The nanobody in this design run covers a patch of strands, helices and loops on a DUF3906 family protein from Bacillales. The surface mixes aliphatic and aromatic side chains with several acidic ones.

The target sequence: MEFKIFGVGEDYTTYVVSQTKEEALELCNSLVREEDQTPIEEVSEVSFESSGRFETESGYQEMTFGEFLGKDFVYENPTIICWNE

The starting nanobody: QVQLQESGGGLVQAGGSLRLSCAASGTTLSPIYEGWYRQAPGKQREWVAGIFVTGLTNYADFVKGRFTISRDNAKNTVFLQMNSLKPEDTAVYYCNRRYAGTRREDDPWGKGTQVTVSS

Backbone model:
């Protein structure tokens, strides 16, 4: 099953694994109040080689999205995996 | 105003189990991520486990296989099942929620629940 990574929002970006921009946007917008909704123009595809900051036992650590998901990741539905501040 | 309250801590013998709960009130919004963290005296707070809104979970290596995070959306509550407890698990355990579109500093924290594991 083919999936991509999208960043939703420009200032406070939420990163989503999904098949389309629209799926990523719909997931994120369902979690905020109407006045806080993100327009589609603020959704962009990012590379699996791009880095995010993830919780680890040593605090937030940078790793690529590919490294975080790992080889055994199985896509089933749109899934939030990371955010920035 | 979102408020988080942990419960379920206590004194337990090594090898024992505890189940922590974190109940949220003051909001109808779902968080994008809920985490358990712990802090022992004289140490920095460290991440233990987390669960994303879509059910993806992740664990610190030092608890993997022993702790399980779960969520009951109807009760707006996240749980941490702690099995095979060791004295080094002694700490105050905190829960935290991450909400979309906000600064991390503004995310709510619980007040903590003490877990003490005796030899």
């Amino acid at each position: 099953m083919e999936f991509k990574i999208f960043g939703v929002g420009e200032d406070y970006t939420t990163y989503v694994v999904s098949q389309t921009k629209e799926e990523a946007l719909e997931l994120c917008n369902s979690l905020v109040r109407e006045e806080d909704q993100t327009p589609i123009e603020e959704v962009s595809e990012v590379s699996f080689e791009s880095s995010g900051r993830f919780e680890t036992e040593s605090g937030y650590q940078e790793m690529t999205f590919g490294e975080f998901l790992g080889k055994d990741f199985v896509y089933e539905n749109p899934t939030i995996i990371c955010w920035n501040e | 105003q979102v408020q988080l309250q942990e419960s379920g801590g206590g004194l337990v013998q090594a090898g024992g189990s505890l189940r922590l709960s974190c109940a949220a009130s003051g909001t109808t919004l779902s968080p994008i991520y809920e985490g358990w963290y712990r802090q022992a005296p004289g140490k920095q707070r460290e991440w233990v486990a987390g669960i994303f809104v879509t059910g993806l979970t992740n664990y610190a290596d030092f608890v993997k296989g022993r702790f399980t995070i779960s969520r009951d959306n109807a009760k707006n509550t996240v749980f941490l099942q702690m099995n095979s407890l060791k004295p080094e698990d002694t700490a105050v355990y905190y829960c935290n929620r991450r909400y979309a579109g906000t600064r991390r500093e503004d995310d709510p924290w619980g007040k903590g629940t003490q877990v003490t594991v005796s030899s």

Numbering runs sequentially along each chain, with no antibody scheme. Every structure and outcome here comes from computation, and none from measurement.

At the start, the binder's CDR1 touches the target's V32, I80 and W83, while CDR2 lies against L27, L31, F68 and T79 to I81. The framework meets the target's E55 to E57, and CDR3 reaches Y12, Y60 and the C-terminus. Each round mutates the best design so far, called the template.

## Round 1: A100Y and G101K

The A100Y/G101K variant is predicted to bind better than the starting design. Both small CDR3 residues only graze the target. Tyrosine now rests against the target's T14, C28 and V32, and lysine hydrogen-bonds to the backbone of its D36. Longer side chains plausibly fill unused space, though either could be responsible. Both mutations enter the template.

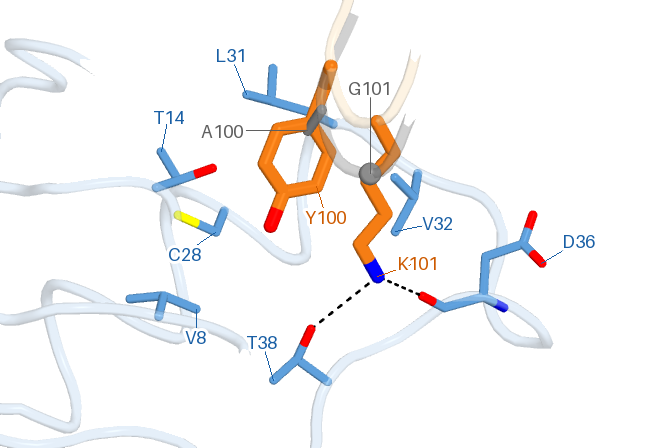
A100Y and G101K near target T14, C28, V32 and D36, with old side chains gray, new ones orange and target residues blue. Here and below, any dashes link polar atoms that lie close in one sampled model; the text counts only contacts that most of the models share.

## Round 2: R98H

When R98H is introduced into the template, predicted binding improves. Arginine at this CDR3 position already leans on the target's W83. Histidine keeps that contact and adds a hydrogen bond to it, suggesting that a compact polar ring suits the spot. H98 is kept.

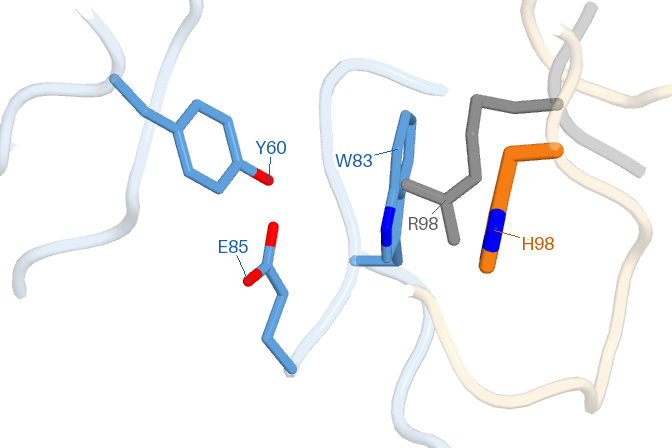
R98H with target Y60, W83 and E85.

## Round 3: V53Y and H98W

Taken together, V53Y and H98W appear to disfavor binding strongly in the model. In the template, CDR2's V53 touches the target's L31, and H98 bonds to W83. The variant cannot be placed reliably, so crowding by the larger rings is only a guess. Neither is kept.

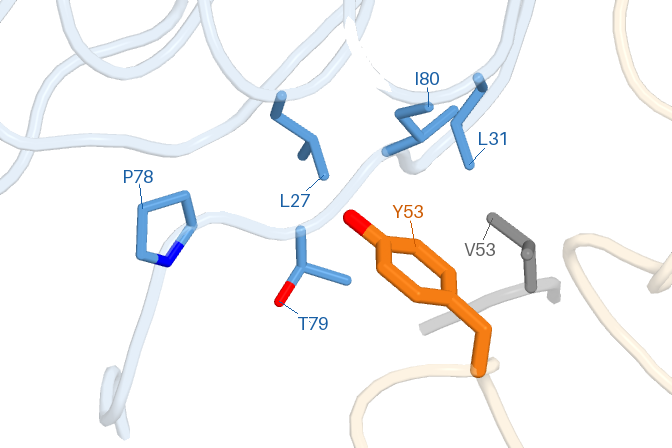
V53Y with target L27, L31, T79 and I80.

## Round 4: I32Y and Y100L

The I32Y/Y100L variant is predicted to bind far worse than the template. CDR1's I32 normally nestles against the target's I80 and W83, while Y100 hydrogen-bonds to T38, which a leucine side chain cannot do. No dependable pose emerges to show which change matters, and both are dropped.

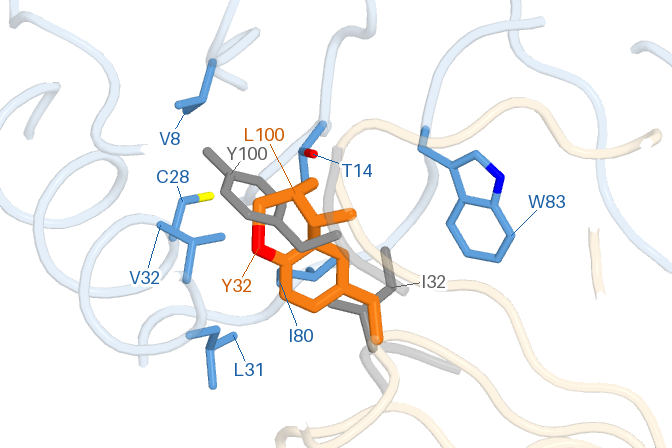
Y100L and I32Y with target T14, C28, V32, I80 and W83.

## Round 5: F52L and L56N

With F52L and L56N in CDR2, predicted binding declines sharply. F52 spans the target strand from I80 to W83, and L56 touches F68. Their replacements hardly reach the target. A smaller side chain and a polar one probably cover this greasy surface poorly. The template stays.

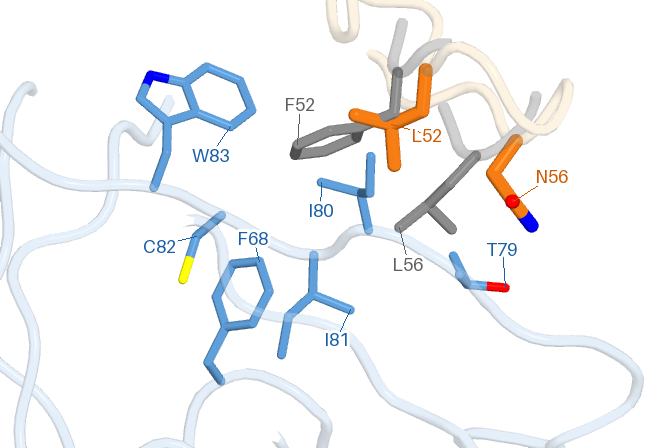
F52L and L56N with target F68 and T79 through W83.

## Round 6: Y33V and F52I

As a pair, Y33V and F52I are predicted to weaken binding greatly. They remove one ring from the target's E55 and W83 and another from its I80 to W83 strand. Short, branched replacements may lack the reach, but no trustworthy pose confirms that. Both are discarded.

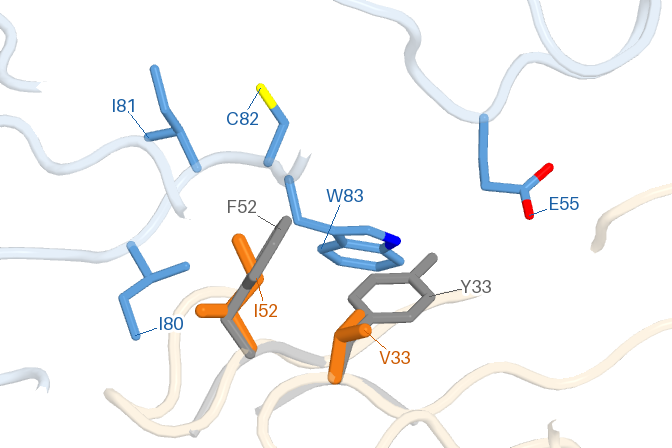
F52I and Y33V, laid onto the earlier design's pose, with target E55 and I80 through W83.

## Round 7: Y33W and L56K

The Y33W/L56K variant comes out far below the template in predicted binding. Tryptophan keeps CDR1's contact with the target's W83 but loses E55. Lysine leaves the target's F68 for T79, perhaps because a charged group is a poor partner for that hydrophobic patch. Neither mutation carries forward.

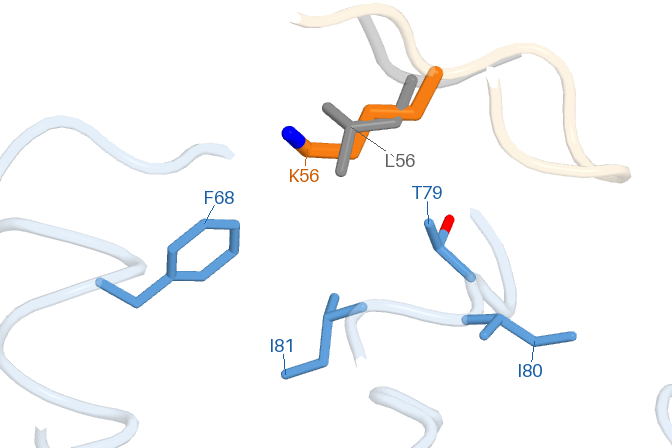
L56K with target F68, T79, I80 and I81.

## Round 8: I32Y and H98F

When I32Y and H98F are introduced, predicted binding falls steeply. Both positions border the target's W83, and phenylalanine cannot make histidine's hydrogen bond. As with the earlier I32Y variant, there is no reliable pose, which casts suspicion on that tyrosine without isolating it. The template is unchanged.

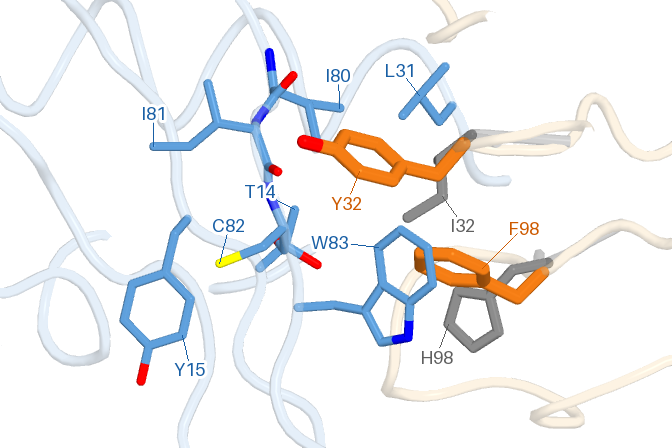
I32Y and H98F, laid onto the earlier design's pose, with target L31, I80 and W83.

## Round 9: K101T

Taken on its own, K101T appears binding-neutral in the prediction. In this template, lysine only brushes the target's Y12 and D36 to T38. Threonine settles against Y12, as do the binder's H98 and Y100, but Y100 loses its bond to T38. Gains and losses seem to cancel, and K101 stays.

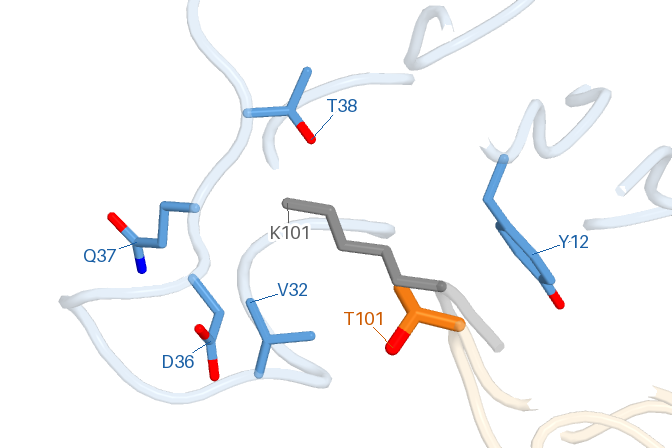
K101T with target Y12, D36, Q37 and T38.

## Round 10: V53Q and L56F

The V53Q/L56F variant is predicted to bind better than the template. Phenylalanine extends the contact at position 56 from the target's F68 to D72 and F73, while glutamine only skims L27, L31 and I80. A ring among target aromatics is the likelier explanation, although the mutations are not tested separately. Both join the template.

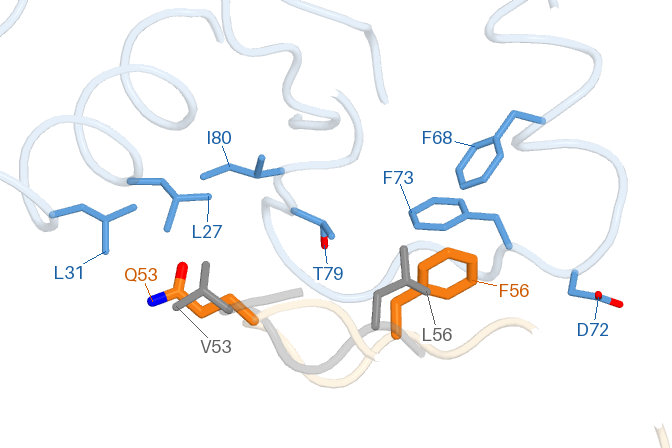
L56F and V53Q with target L31, F68, D72, F73 and I80.

## Round 11: Y33G and R103S

With Y33G and R103S, predicted binding declines. Glycine gives up most of the tyrosine's contact with the target's W83. In CDR3, R103 only grazes the target's E85, and serine makes no lasting contact. The missing ring looks like the larger loss, but that is an inference. Both are dropped.

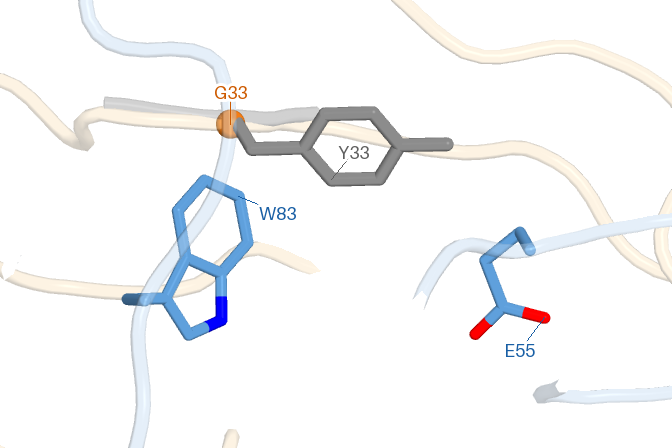
Y33G with target E55 and W83.

## Round 12: T54V

By itself, T54V is predicted to disfavor binding. This CDR2 threonine touches and hydrogen-bonds to the target's T79. Valine is similar in shape but has no hydroxyl, and holds T79 only through a backbone bond. That may explain the cost in this setting, and the template keeps T54.

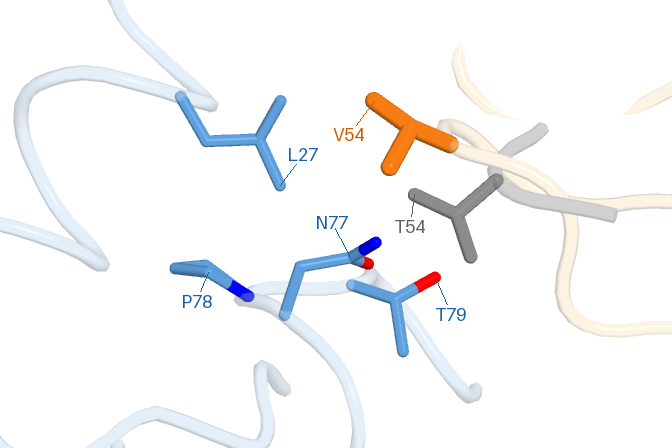
T54V with target L27, N77, P78 and T79.

## Round 13: Y33D and R103S

The Y33D/R103S variant is predicted to bind far worse than the template. It yields no credible pose, and differs from round 11 only at position 33, so aspartate fares worse there than glycine. A negative charge beside the target's W83 and acidic E55 is a plausible reason. Neither change is kept.

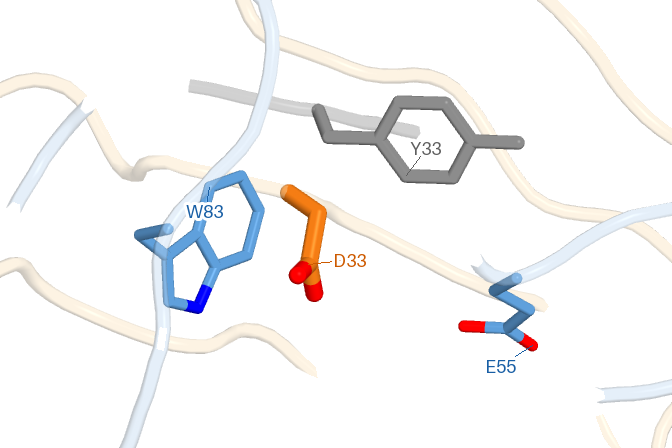
Y33D with target E55 and W83.

## Round 14: T54V and Y100R

When T54V and Y100R are introduced together, predicted binding improves. Arginine retains tyrosine's contacts with the target's C28 and V32 and reaches V8. It also hydrogen-bonds to T14, T38 and the backbone of V8 and Y12. Valine now touches the target's L27.

Since T54V alone lowers predicted binding on this same template, the gain points to arginine, whose long stem and polar tip seem to suit this mixed pocket. Both mutations carry forward.

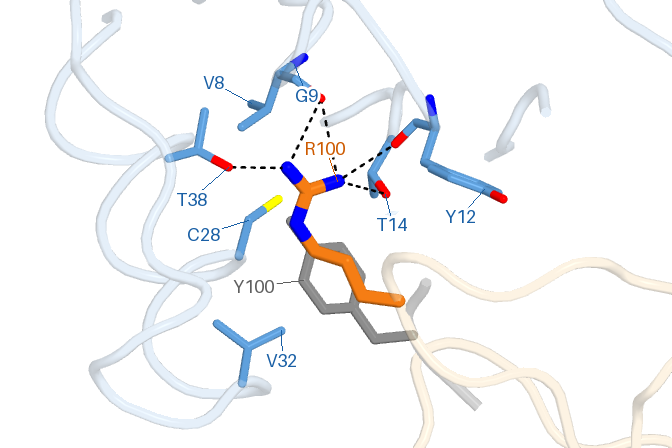
Y100R with target V8, Y12, T14, C28, V32 and T38.

## Round 15: F56Y and H98E

Together, F56Y and H98E appear strongly unfavorable to binding in the model. F56 sits among the target's F68, L69, F73, T79 and I81, where a hydroxyl may be unwelcome. Glutamate replaces the ring beside W83 with a charge, on an already acidic target. Without a reliable pose these remain guesses, and the template stands.

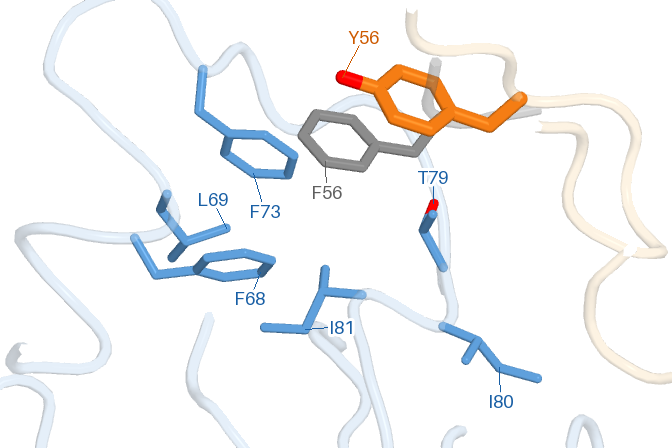
F56Y with target F68, L69, F73, T79 and I81.

## Round 16: R100P and K101H

The R100P/K101H variant is predicted to bind far worse than the template. Proline touches only the target's L31, giving up arginine's hydrogen bonds, and may also distort CDR3. Histidine meets the target's V32 instead of Y12 and D36. Both mutations are discarded.

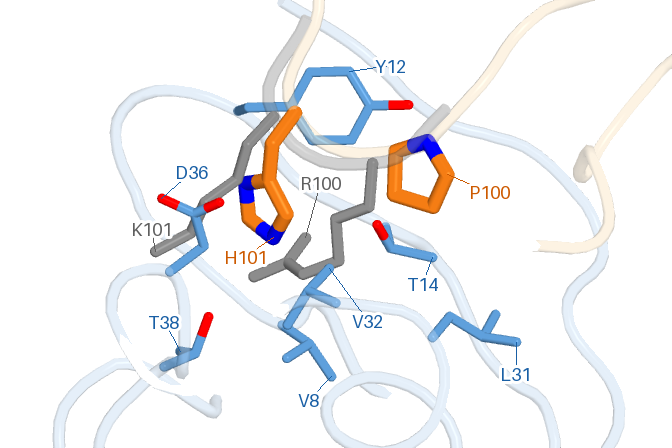
R100P and K101H with target V8, Y12, T14, L31, V32 and D36.

## What the predictions favor

The best design comes from round 14 and carries V53Q, T54V, L56F, R98H, A100R and G101K. Its interface is modelled with confidence, and it is predicted to bind far better than the start.

The final sequence: QVQLQESGGGLVQAGGSLRLSCAASGTTLSPIYEGWYRQAPGKQREWVAGIFQVGFTNYADFVKGRFTISRDNAKNTVFLQMNSLKPEDTAVYYCNRHYRKTRREDDPWGKGTQVTVSS

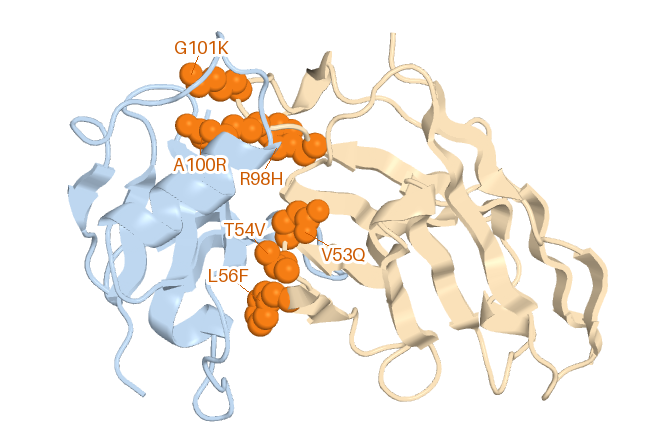
The whole final complex, with the target pale blue, the binder pale orange and side chains that differ from the start as orange spheres.

In CDR3, the predictions favor a long hydrogen-bond donor at position 100, with arginine reaching the target's V8, Y12, T14 and T38. They prefer histidine at 98, against W83. Position 101 is more forgiving, accepting threonine about as well as lysine.

The target's hydrophobic surface appears to want phenylalanine at binder position 56, beside F68 and F73. The best design also keeps I32, Y33 and F52 around the target's I80 to W83 strand, with binder Y37 and R104 bonding to E55, though none of these is varied alone.

The models argue against shrinking the rings at 33 and 52, putting tyrosine at 32, adding polar groups at 56, placing acids near W83, or using proline at 100. Most of those warnings come from paired mutations, so the cost of each is uncertain.